The target was the N-terminal region of a bifunctional DNA primase/polymerase from Streptomyces.

Target sequence: MTGAMRSARWLASACDDPAGCLREWRVGPRGVVLLPAGRMRDALAVPEILGRGLLAAIARSRRSGSGPVLGDSRCQELVLLMTPGTPPPTGLDRAARYLTSGAWPAVPDPDRQATGPAWLVAPDGCGTLCSPTDVSPLLPQHPSAK

Starting binder: HSLAAEDAAFNVLLDSFKSMTEANKIPDKKEKEKALKEVQDELKDAHKKLMKELKDAGIAEKQLKDIDAYFDRQKKLMKKALEKLLQ

Structure prediction before any mutation:
Amino acid sequence: MTGAMRSARWLASACDDPAGCLREWRVGPRGVVLLPAGRMRDALAVPEILGRGLLAAIARSRRSGSGPVLGDSRCQELVLLMTPGTPPPTGLDRAARYLTSGAWPAVPDPDRQATGPAWLVAPDGCGTLCSPTDVSPLLPQHPSAK
Amino acid sequence: HSLAAEDAAFNVLLDSFKSMTEANKIPDKKEKEKALKEVQDELKDAHKKLMKELKDAGIAEKQLKDIDAYFDRQKKLMKKALEKLLQ
Repeated sequence: MTGAMRSARWLASACDDPAGCLREWRVGPRGVVLLPAGRMRDALAVPEILGRGLLAAIARSRRSGSGPVLGDSRCQELVLLMTPGTPPPTGLDRAARYLTSGAWPAVPDPDRQATGPAWLVAPDGCGTLCSPTDVSPLLPQHPSAK
Repeated sequence: HSLAAEDAAFNVLLDSFKSMTEANKIPDKKEKEKALKEVQDELKDAHKKLMKELKDAGIAEKQLKDIDAYFDRQKKLMKKALEKLLQ
């Protein structure tokens, strides 16, 4: 099994029907699938400028890269695939959206270059995800009572 | 084979699932159920409207059939997702 097939199967595991997800990447438009967040992975959607700043800051502070990151020029956003089961950051700026149960991020085939959503940081085949510990301190927050 | 037709179909579905995500955030259960049903109804209407637009634009019958089948698969996924959200 190739590394790309391993990554595709790993992504598809978020679906109730992983085989259907793999087929949808082949036969559906743009090679993109709407995958449910919440069980296997969460996602953090941020404006592209903020997201690129986050990635630069993570790169400066880590010897390894981040987890998988999507760019979507259609909506000028980055989507970071996040470790599930951690409470979402509180006080999150409204420009950033934390996607968990009930959300369906658009995810391209890891082997395919598509117009629109594309991998800025591809899945590594090992299940690595962006850590809330690395990301949350870098996010802008609503001013709240101290 | 029109990439623009494929993009249009995908964007309809993307917008519908985003609407589902927003409707799911409604705290009142009765209002949430109503909003989620409206998302399904709006997707049905958008599907019909887009198929008419693509046919009027001269999109080949094979591609129209493929896009129609794509909508049917995604409506089924949305229905299952809504059932889980309302459990």

All structures and binding effects described here were computed rather than measured.

## Variant 1

The binder mutations D15P, Y70R, Q74E and K84R were predicted to be severely damaging relative to the start, which remained the current lead. No reliable binding mode emerged. In helix 3, Y70 had rested against target E24 and P29, Q74 had grazed E24, and K84 had paired with target D16. D15 had no stable contact, but proline may have distorted helix 1.

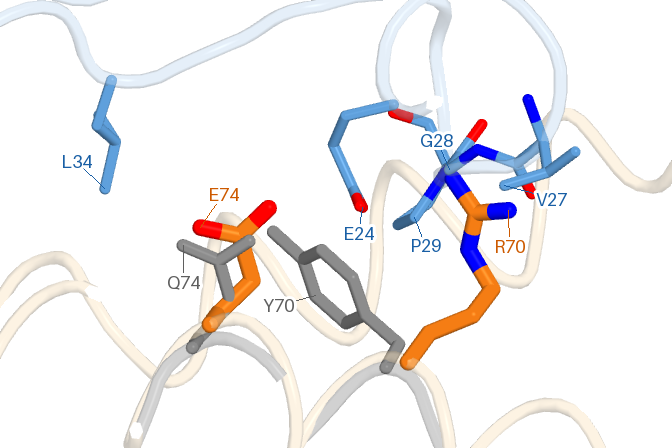
Y70R and Q74E overlaid on the earlier pose near target E24 and P29, with old side chains gray, new ones orange and target residues blue. In every panel, a dashed line is a polar contact in that particular model; some don't hold up in repeat predictions, and the text doesn't count them.

## Variant 2

F10K alone came out far behind the start in the prediction. F10, in helix 1, had lain against target strand residues V32 and L34, and with lysine the binder could not be placed reliably. This hydrophobic patch probably accommodated a charge poorly.

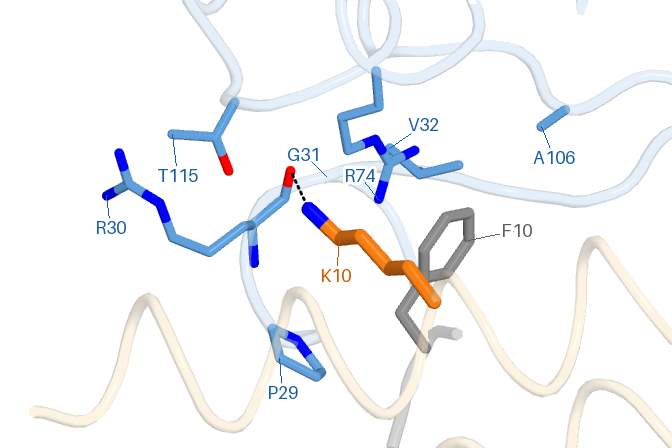
F10K beside target P29, R30 and V32.

## Variant 3

With D7E, Y70I, R73Y and K84L, predicted affinity was much lower, and the complex was too uncertain to interpret. Binder D7, R73 and K84 had formed salt bridges to target R30, E24 and D16, respectively. Removing both positive charges and the Y70 ring plausibly weakened the hold of helix 3, though no mutation was isolated.

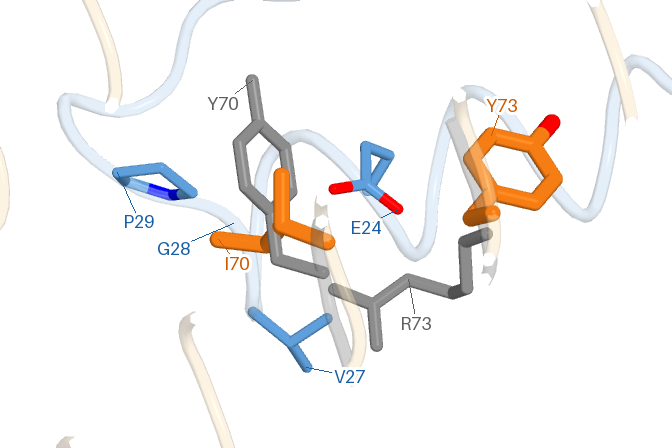
R73Y and Y70I superimposed on the earlier pose, near target E24, V27 and P29.

## Variant 4

F10L outperformed the start in silico and became the current lead. Where phenylalanine had met target V32 and L34, leucine sat against R30 and V32. Binder E6 also gained contact with target R30, including a backbone hydrogen bond. The smaller, still hydrophobic side chain may have let helix 1 settle against that loop.

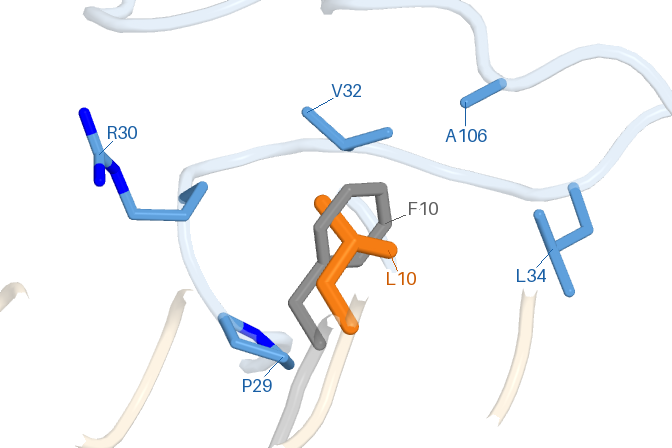
F10L among target P29, R30, V32 and L34.

## Variant 5

Together, D7E, K18Q, Y70F and L77F came out behind the current lead in the prediction. E7 kept the salt bridge to target R30 but lost the packing, and binder E6 lost its backbone hydrogen bond there. F70 and F77 retained their predecessors' contacts, while Q18 removed a like charge near target R97. The losses at R30 may have outweighed new contacts from binder L13 and L85 to target L34 and W104.

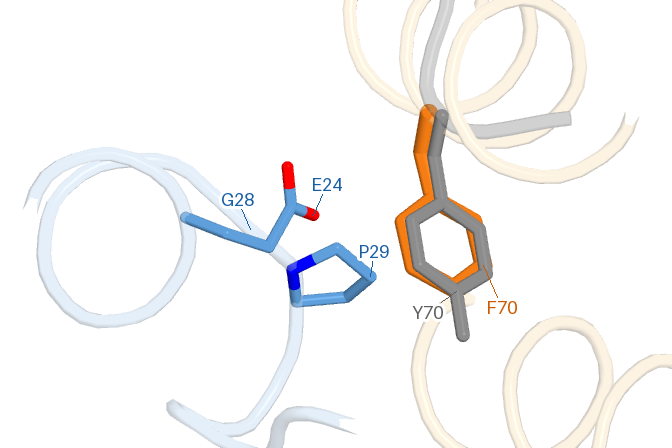
Y70F next to target E24, G28 and P29.

## Variant 6

R73H was predicted to be strongly damaging. The salt bridge from helix 3 to target E24 gave way to a hydrogen bond and contact with target G20 and E24. Binder L77 shifted from target W104 to C15, and Y70 gained a hydrogen bond to the target V32 backbone. Shorter and mostly neutral, histidine apparently could not replace arginine's charge pairing.

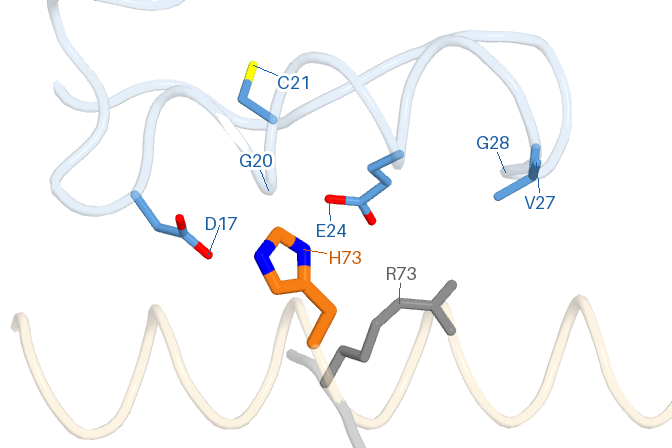
R73H facing target G20 and E24.

## Variant 7

M20V gave higher predicted affinity and joined F10L in the current lead. Both methionine and valine lay against target W104 from helix 1, while binder L77 lost its contact with that ring. A compact side chain may cost less to immobilize, but the contacts did not explain the gain.

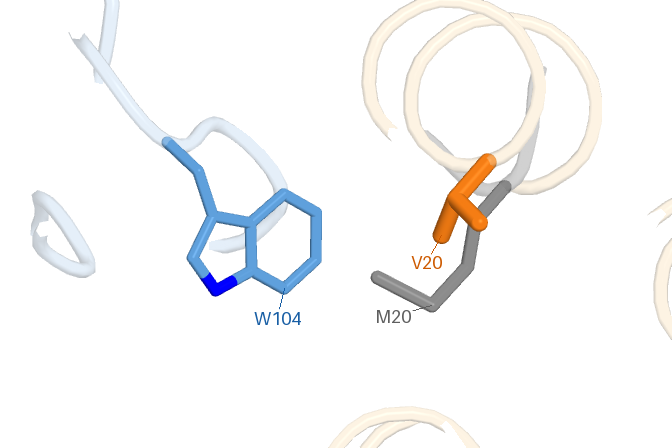
M20V against target W104.

## Variant 8

N11Y underperformed the current lead in silico. The helix 1 asparagine had only brushed target R74, whereas tyrosine leaned on it and hydrogen-bonded to target D72. Binder L14 gained contact with target A106, but K18 came near target R97. That repulsion may have contributed, although the cause remained unclear.

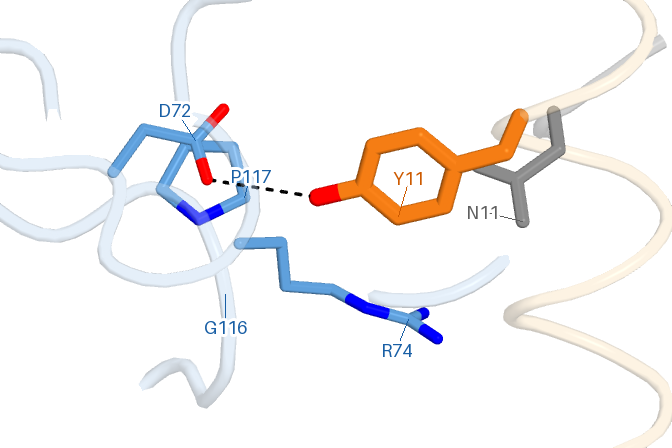
N11Y near target D72 and R74.

## Variant 9

The combination of D7S, L14I, K18Q and L36F was predicted to be advantageous, and all four entered the current lead. S7 replaced the salt bridge and packing at target R30 with a hydrogen bond, and position 14 moved from target L34 to A106, another nonpolar strand residue. Neither position 18 nor position 36, in helix 2, held a stable target contact before or after. No single mutation could be credited.

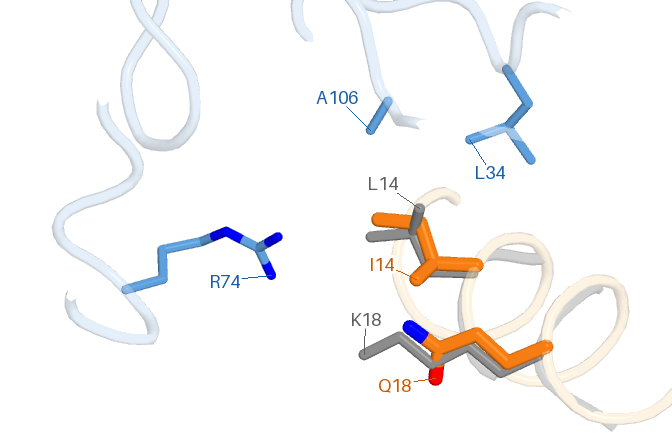
L14I and K18Q with target L34, R74 and A106.

## Variant 10

N11L, L13Q, F17D and R73V fell far behind in the prediction, leaving no trustworthy complex. Binder N11 had hydrogen-bonded to target R74, L13 had skimmed target L34, and F17 had covered L34 and W104. Putting a carboxylate on that hydrophobic surface and removing the salt bridge to target E24 were both plausible causes.

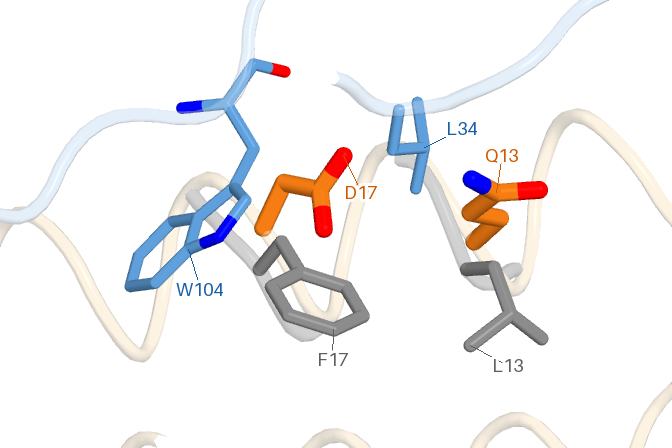
F17D and L13Q laid over the earlier pose, beside target L34 and W104.

## Variant 11

H1P, S7D, T21S and A46K were predicted to be tolerated, about level with the current lead, which was kept. D7 restored the salt bridge and packing at target R30. S21 preserved the hydrogen bond to the target G102 backbone but lost threonine's packing there. Binder positions 1 and 46 still lacked stable contacts. The effects may have been small or may have cancelled.

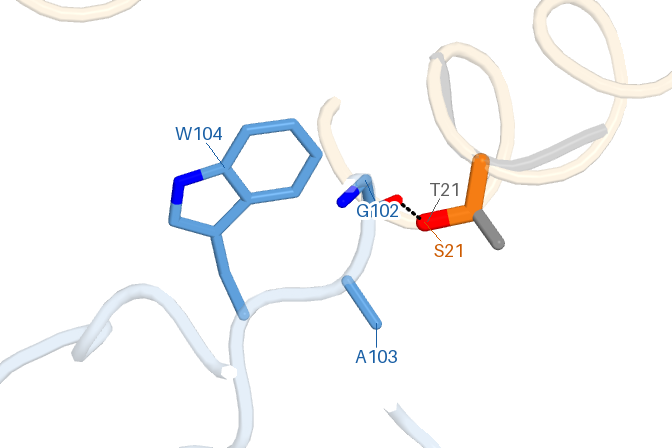
T21S alongside target G102, A103 and W104.

## Variant 12

Predicted affinity was far lower with S7D, L10V, R73H and A81V, and no dependable binding geometry remained. Binder L10 had nestled among target P29, R30 and V32, and A81 against target W104. R73H was a suspect given variant 6, but valine might also have been too short at position 10 or too bulky at 81.

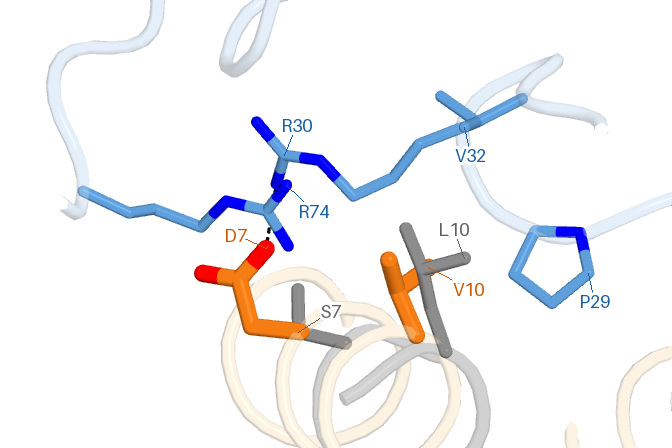
L10V and S7D near target P29, R30 and V32.

## Variant 13

S7R, I14E, F17W and L85R underperformed heavily in silico, and the binder's placement became uncertain. S7, I14 and L85 had contacted target R30, A106 and G102, respectively. R7 could have repelled R30, E14 and R85 put charges where nonpolar side chains had fitted, and W17 may have crowded target L34 and W104. These effects could not be separated.

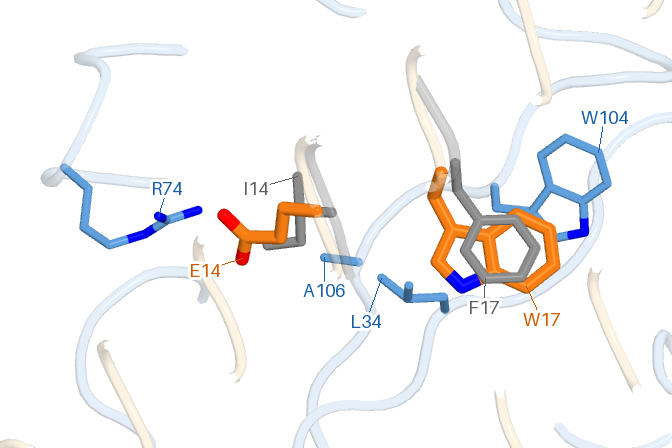
F17W and I14E mapped onto the earlier pose, with target L34, W104 and A106.

## Variant 14

E6R, L13I, I14M and T21Q were predicted to be highly damaging. R6 still touched target P29 but left R30, and Q21 traded target G102 for A103, so hydrogen bonds to the backbone of both loops disappeared. I13 remained marginal, while M14 reached target L34 as well as A106. The lost hydrogen bonds offered the likeliest explanation.

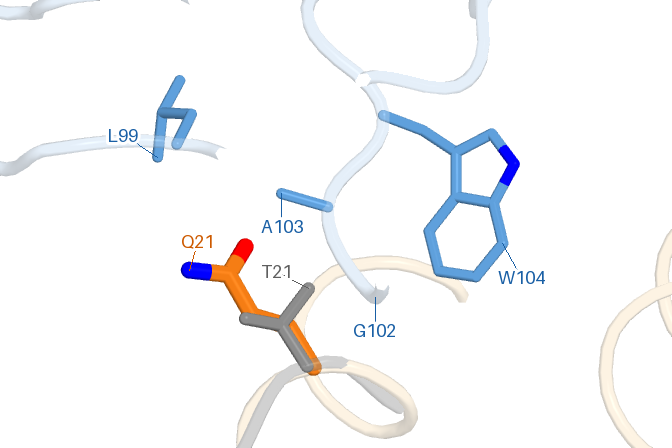
T21Q by target G102, A103 and W104.

## Variant 15

L13Y came out behind in the prediction. Tyrosine made full contact with target L34, which leucine had only grazed, and other gains included a hydrogen bond from binder Q74 to target E24. However, binder E6 and S7 lost their hydrogen bonds to target R30, and L10 left target P29. The larger ring may have levered helix 1 away from that loop.

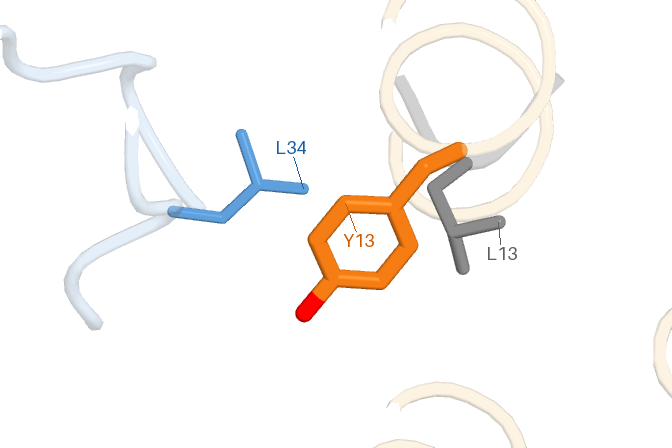
L13Y beside target L34.

## Variant 16

With E6V, L10I, F17L and R73N, predicted affinity was much lower, and no credible complex was obtained. The mutations removed the side chains that had hydrogen-bonded to the target R30 backbone and paired with target E24, and reshaped those facing target V32, L34 and W104. Any of these changes could have contributed.

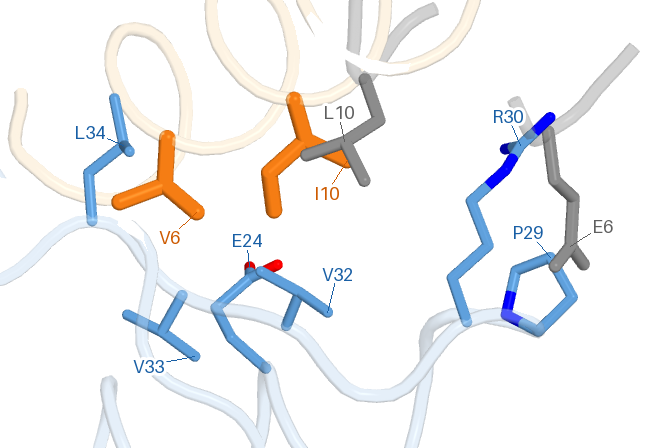
L10I and E6V around target P29, R30 and V32.

## The best design and what the target favors

Variant 9 ranked best overall, far ahead of the start in the prediction. It carried D7S, F10L, L14I, K18Q, M20V and L36F.

Final sequence: HSLAAESAALNVLIDSFQSVTEANKIPDKKEKEKAFKEVQDELKDAHKKLMKELKDAGIAEKQLKDIDAYFDRQKKLMKKALEKLLQ

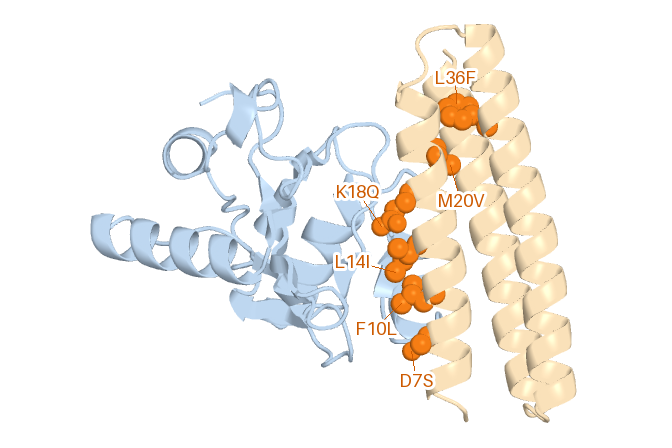
The final complex, with the target pale blue, the binder pale orange and side chains that differ from the start as orange spheres.

The predictions favored a hydrophobic stripe along binder helix 1: L10 against target P29, R30 and V32, I14 against A106, F17 against L34 and W104, and V20 against W104. Single mutations supported leucine over phenylalanine at position 10 and valine over methionine at 20.

Polar binder residues flanked this stripe in the confidently modelled interface. E6 and T21 hydrogen-bonded to the target backbone at R30 and G102, S7 to target R30, and N11 to target R74. Aspartate at 7 and serine at 21 were tolerated in combination.

On helix 3, the predictions favored arginine at 73, paired with target E24. Binder Y70 lay against target E24 and P29, A81 against W104 and L85 against G102, while K84 paired with target D16, although these four positions were never varied alone.

The predictions argued against lysine at binder position 10, loss of the R73 salt bridge, and tyrosine at 11 or 13. Variants that lost the E6 hydrogen bond to target R30 also fell behind, even when they gained contacts elsewhere.